A phenylalanine on one of the target's helices, with methionines and acidic residues for neighbours, marks the site this nanobody is designed to cover. The target is a phage protein from Flavobacteriales, possibly a single domain of it.

Target sequence: MKRQNKYRKFQLQQKNIEALEKENSRFKRVYSEYENMSNELWNLENSNGEPVPDDFINAMVLQASYLEDEIEDWLLQFNEKKTKIQH

Starting nanobody: EVQLLESGGGEVQPGGSLRLSCAASGFTVGRNYVHWYRQAPGKQREWVSTIFWDGVIAYASSVKGRFTISRDNAKNTLYLQMSSLRAEDTAVYYCAKARGSVAISSASWYWGQGTLVTVKP

Folding the sequences together gives this model.
Amino acid sequence: MKRQNKYRKFQLQQKNIEALEKENSRFKRVYSEYENMSNELWNLENSNGEPVPDDFINAMVLQASYLEDEIEDWLLQFNEKKTKIQH
Amino acid sequence: EVQLLESGGGEVQPGGSLRLSCAASGFTVGRNYVHWYRQAPGKQREWVSTIFWDGVIAYASSVKGRFTISRDNAKNTLYLQMSSLRAEDTAVYYCAKARGSVAISSASWYWGQGTLVTVKP
């Protein structure tokens, strides 16, 4: 069984994310930073390298949660628009 | 070329204050992750504070409430205001940026030359 990166939450929304990235440069930057942060957090947890201070890891986790919240807001609004327009 | 130039270090009494500056070139401070680190004699380099690309700020627990990171985007300069200084804060202070647009890089970092802060016992 292959382990999933627990810091990446939007795998099932990739089509919507790609559409939003084309429409909005702020969203493109936010999603890019989220992916970078998620990958860094995953790599730190799965590394045999030098220890990173807990305070720094906690700061990264907090930043990732802010980025997640913004991405979720963008996706919610995008999906609501699609539902309304279809009628 | 990325360059980082620290200044403002010196000697201070316990409880005193200092303001460090880091003049940056080759990248925009206001759109990147920029950090303060410090290294005391005989110890490993220690993370102090970060200002994130979107302006979010984080501090190590050892300095929270005493140190304030800030930036001046017009001058492309990062600051660290230090107050309530203790002997344990004695170190060479560095500003730093990971290569690329990431918060951390295992590959390489840009570092300044450092500025010495000495808190006299």

Every structure and every effect on binding here is computed, not measured. Each candidate makes one replacement in the current lead, the best nanobody so far.

We begin in the binder's CDR3 loop, where A103 only grazes the target's M37. Briefly, what is the effect of A103L? Essentially none on predicted binding, so the starting design remains the current lead. Leucine rests against the target's F56 and M60, and its backbone hydrogen-bonds to E40, yet these added contacts bring no clear gain.

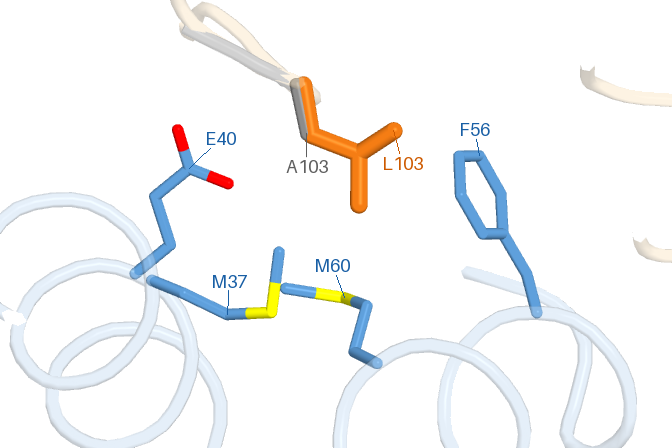
A103L, with the old side chain in gray, the new one in orange, and target residues M37, E40, F56 and M60 in blue. Here and below, any dashes link polar atoms that lie close in one sampled model; the discussion ignores those that don't recur across predictions.

Next door, V102 leans on the target's N36. Does V102D give better affinity than the current lead has? No, predicted affinity is far poorer. The candidate cannot be placed reliably on the target, so its contacts are unknown. A carboxylate may be unwelcome beside a helix that already carries E33 and E40.

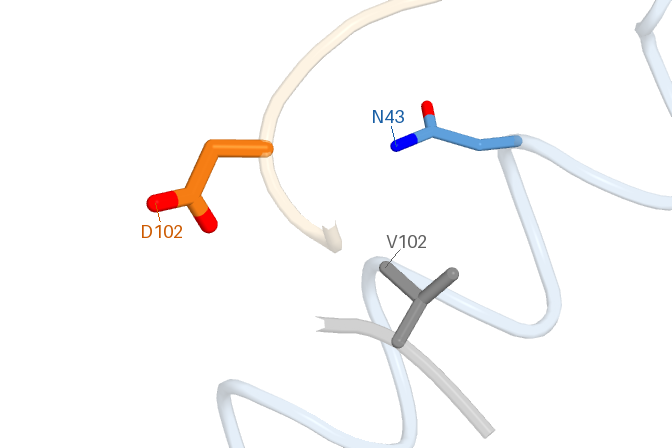
V102D near target residue N43, with the old binder laid onto the new pose.

S105, also in CDR3, makes no lasting contact with the target. How does S105R fare? Far better in the prediction, and it becomes the current lead. Arginine lies along the target's L44, G49 and E50, hydrogen-bonding to the S47 side chain and the backbones of S47 and E50. Elsewhere, the binder's F52, S101 and V102 gain contacts. A long side chain tipped with hydrogen-bond donors probably fastens CDR3 to this target loop.

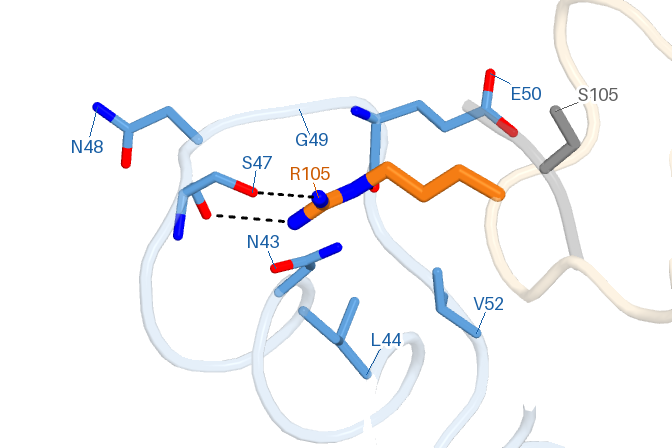
S105R among target residues including L44, S47, G49 and E50, with the old binder laid onto the new pose.

The binder's I104 nestles among the target's E40, L41, L44, V52, F56 and M60, with a backbone hydrogen bond to E40. Is I104T predicted to bind more strongly? No, much more weakly. Threonine holds no steady contact, and the neighbouring R105 loses part of its grip. This largely hydrophobic pocket seems poorly served by a smaller, polar side chain.

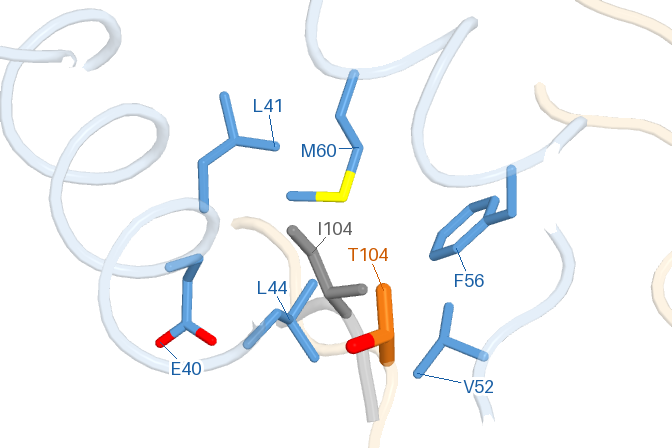
I104T with target residues E40, L41, L44, V52, F56 and M60.

S106 in CDR3 hydrogen-bonds to the target's E50 through both backbone and side chain. What does S106R do? It weakens modelled binding. Arginine keeps the backbone bond and forms a salt bridge with E50, so the contacts do not explain the loss.

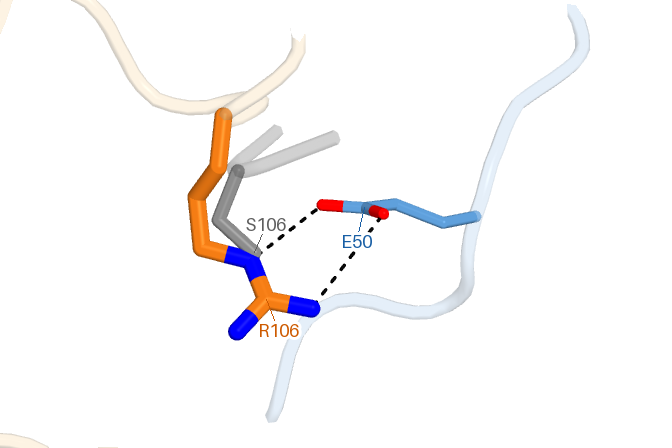
S106R beside target residue E50.

Over in CDR2, T50 just brushes the target's F56. What about T50Y? It greatly impairs predicted binding. Tyrosine presses on the target's F56 and M60 and hydrogen-bonds to the A59 backbone, but the binder's Y33 loses E33 and its F52 loses M60. The ring probably crowds an interface that has little room to spare here.

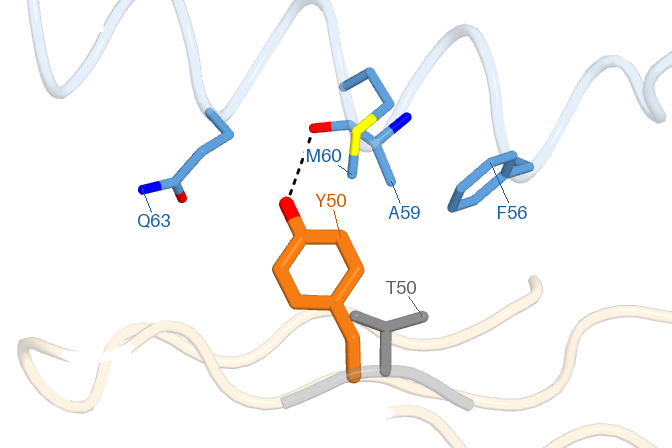
T50Y with target residues F56, A59, M60 and Q63.

In CDR1, R31 makes a backbone hydrogen bond to the target's R29, bringing two positive charges close together. Does R31D give better affinity? No, predicted affinity is about equal. Aspartate keeps the backbone bond and adds a salt bridge to R29, while the binder's W53 reaches the target's R26. Perhaps water screens these charges enough that their sign matters little.

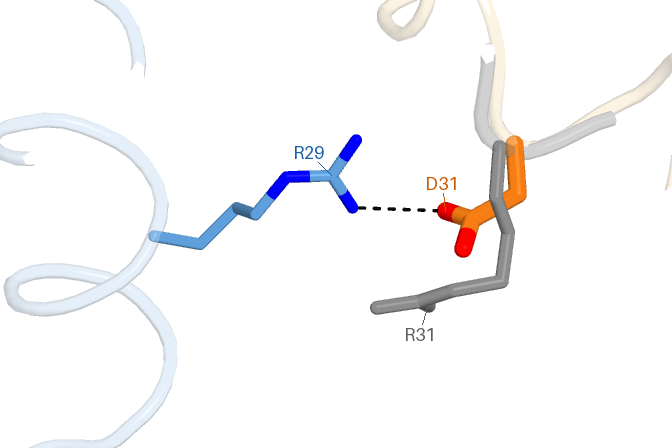
R31D beside target residue R29.

The current lead therefore still has R31 next to the target's R29. How does the uncharged replacement R31T fare? About equally, by computation. The backbone hydrogen bond survives again, which suggests that this position works mainly through its main chain.

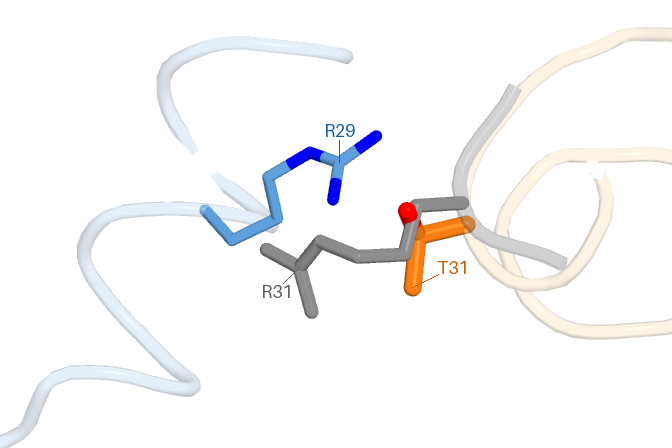
R31T beside target residue R29.

Return to the binder's R105, which spans the target's L44, S47, G49 and E50. Is R105K predicted to bind more strongly? No, far more weakly. Lysine retains only a hydrogen bond to S47, and the binder's S106 lets go of E50. Positive charge alone appears insufficient without arginine's broad, flat guanidinium group.

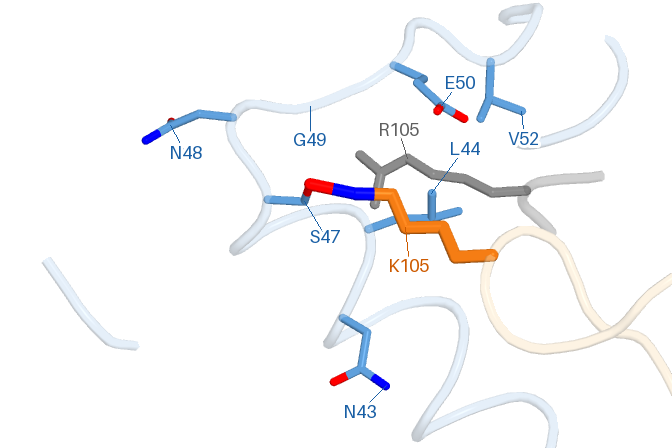
R105K among target residues including L44, S47, G49 and E50.

What does R105Y do, putting a ring in place of the arginine that holds that same target loop? It sharply weakens computed binding. Tyrosine lies against the target's N43, L44 and S47 but makes none of arginine's hydrogen bonds, and the binder's S106 again loses E50. Taken with lysine, this suggests that the position needs both reach and several donors.

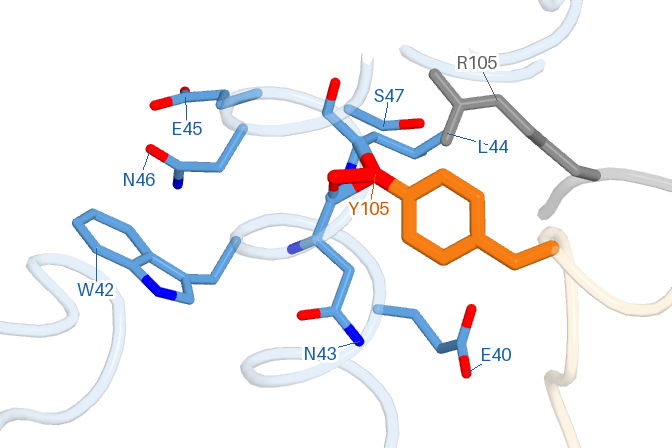
R105Y among target residues including N43, L44 and S47.

Now take the binder's S106, with its hydrogen bonds to the target's E50. Any effect from S106I? None of note on predicted binding, although isoleucine scarcely reaches E50. Those bonds look dispensable, so their loss alone probably does not explain the results with lysine and tyrosine at 105.

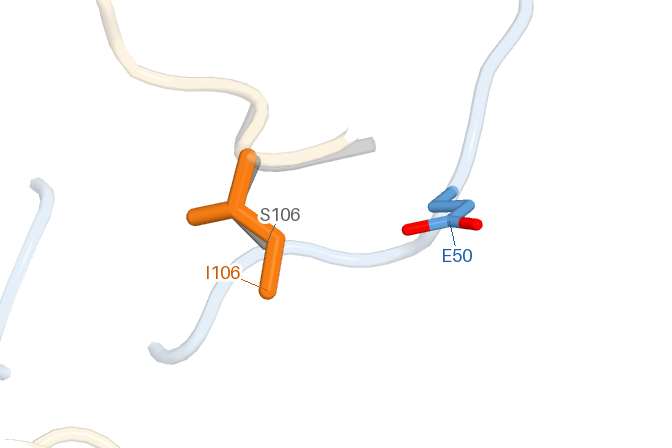
S106I beside target residue E50.

Back in CDR2, T50 still lightly touches the target's F56. Does T50F, a ring without tyrosine's hydroxyl, give better affinity? No, the expected affinity is far poorer. Phenylalanine meets the target's F56, A59 and M60, while the binder's S106 parts from E50. Both rings disturb contacts elsewhere, which points to bulk as the likely trouble.

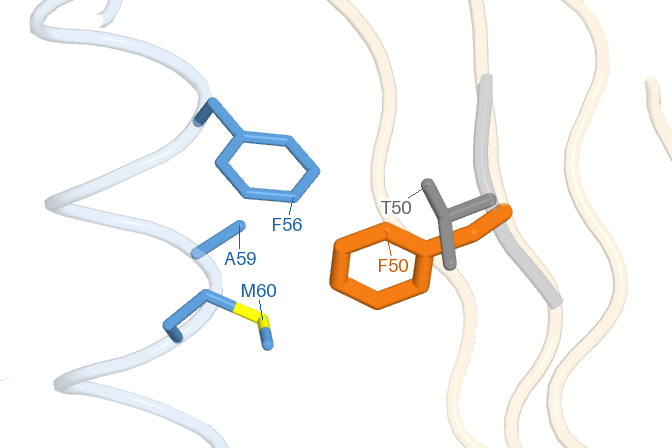
T50F with target residues F56, A59 and M60.

Nearby, the binder's F52 sits against the target's A59, M60 and Q63. How does F52Y compare with the current lead? It is predicted to fare about equally. Tyrosine stays on M60 and Q63 and hydrogen-bonds to the A59 backbone, but the binder's Y33 loses E33 and its D54 loses the bond to Q63. Gains and losses may cancel.

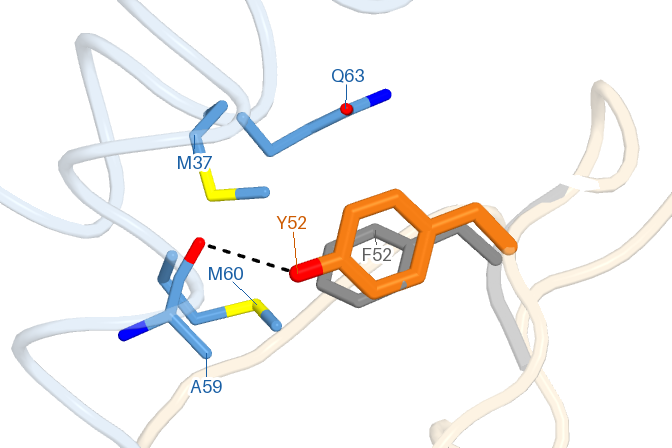
F52Y with target residues M37, A59, M60 and Q63.

I104 still fills the pocket formed by the target's E40, L41, L44, V52, F56 and M60. Is I104L predicted to bind more strongly? Yes, and it becomes the current lead, carrying S105R with it. Leucine keeps the backbone bond to E40 and touches nearly the same residues, so no new contact accounts for the gain. It is as large and greasy as isoleucine but branches farther from the backbone, which may fit the pocket more comfortably.

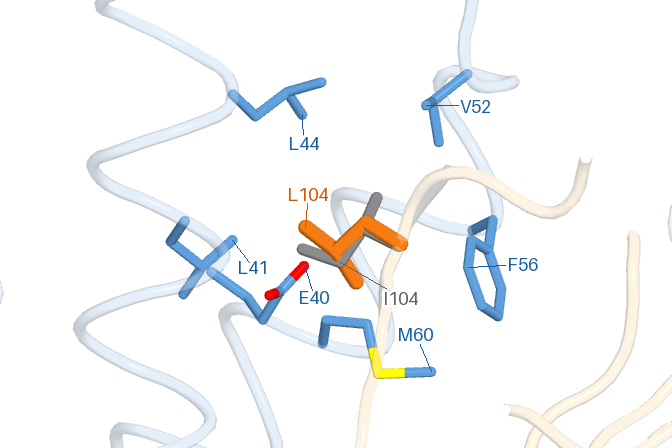
I104L with target residues E40, L41, L44, V52, F56 and M60.

In CDR1, the binder's Y33 hydrogen-bonds to the target's E33 and rests on both E33 and M37. What does Y33N do? It strengthens predicted binding, and this candidate takes over as the current lead. Asparagine keeps only the bond to E33. The binder's F52, V56 and V102 gain contact with M37, Q63 and M60 respectively, though its S101 loses a bond to E33. A smaller donor may let the surrounding loops settle closer.

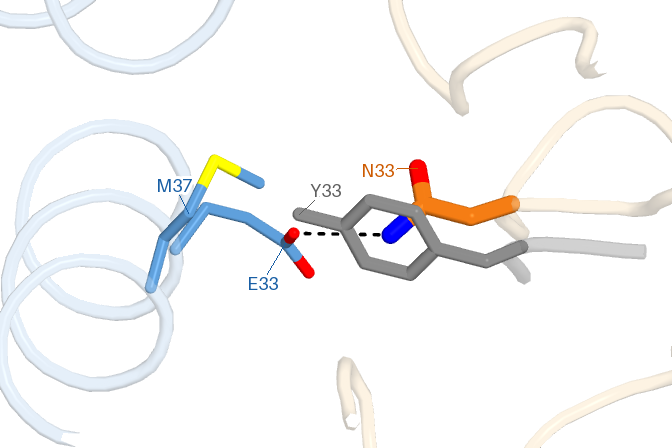
Y33N with target residues E33 and M37.

In this design, S106 still holds the target's E50 by backbone and side chain. Briefly, does S106N matter? Predicted binding is about the same, so serine stays. Asparagine keeps just the backbone bond, and the binder's L104 slips off the target's L44, with no evident cost.

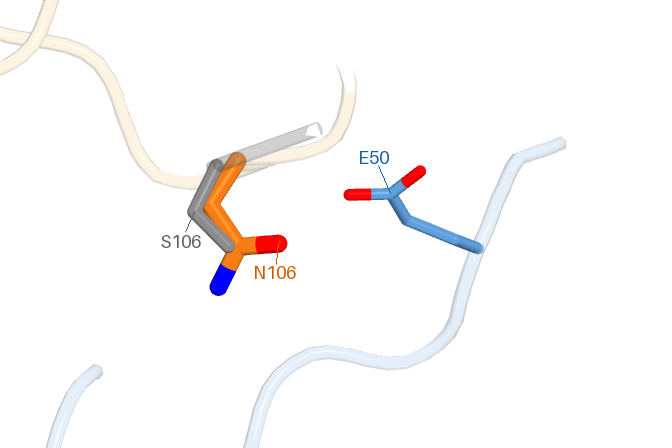
S106N beside target residue E50.

The best design overall is Y33N/I104L/S105R, which ranks far above the start and has a confidently predicted interface.

Its sequence: EVQLLESGGGEVQPGGSLRLSCAASGFTVGRNNVHWYRQAPGKQREWVSTIFWDGVIAYASSVKGRFTISRDNAKNTLYLQMSSLRAEDTAVYYCAKARGSVALRSASWYWGQGTLVTVKP

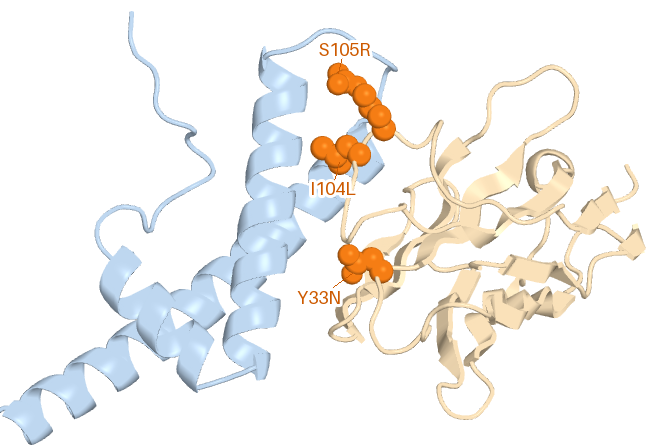
The whole final complex, with the target in pale blue, the binder in pale orange and the side chains of Y33N/I104L/S105R as orange spheres.

So what does this target want from a binder? The predictions favor a CDR3 with two anchors: leucine at 104, in the pocket lined by the target's L41, L44, V52, F56 and M60, and arginine at 105, hydrogen-bonding to the target loop from S47 to E50. Beside them, valine at 102 covers the target's N36, M37 and M60, and in CDR1 a compact donor, asparagine at 33, meets E33.

The binder's aromatics complete the modelled surface, with W47 and W109 on the target's F56, F52 on M37, M60 and Q63, and W53 along the helix from R26 to E33. Of these, only F52 is varied here, and it tolerates tyrosine.

The predictions disfavor aspartate at binder position 102, a small polar residue such as threonine at 104, lysine or tyrosine at 105, arginine at 106 and an aromatic ring at 50. Positions 31 and 103 accept the replacements tried, as 106 does the uncharged ones. Extra contacts, even salt bridges, are no assurance of better predicted binding, so judge each side chain together with what happens to the interface around it.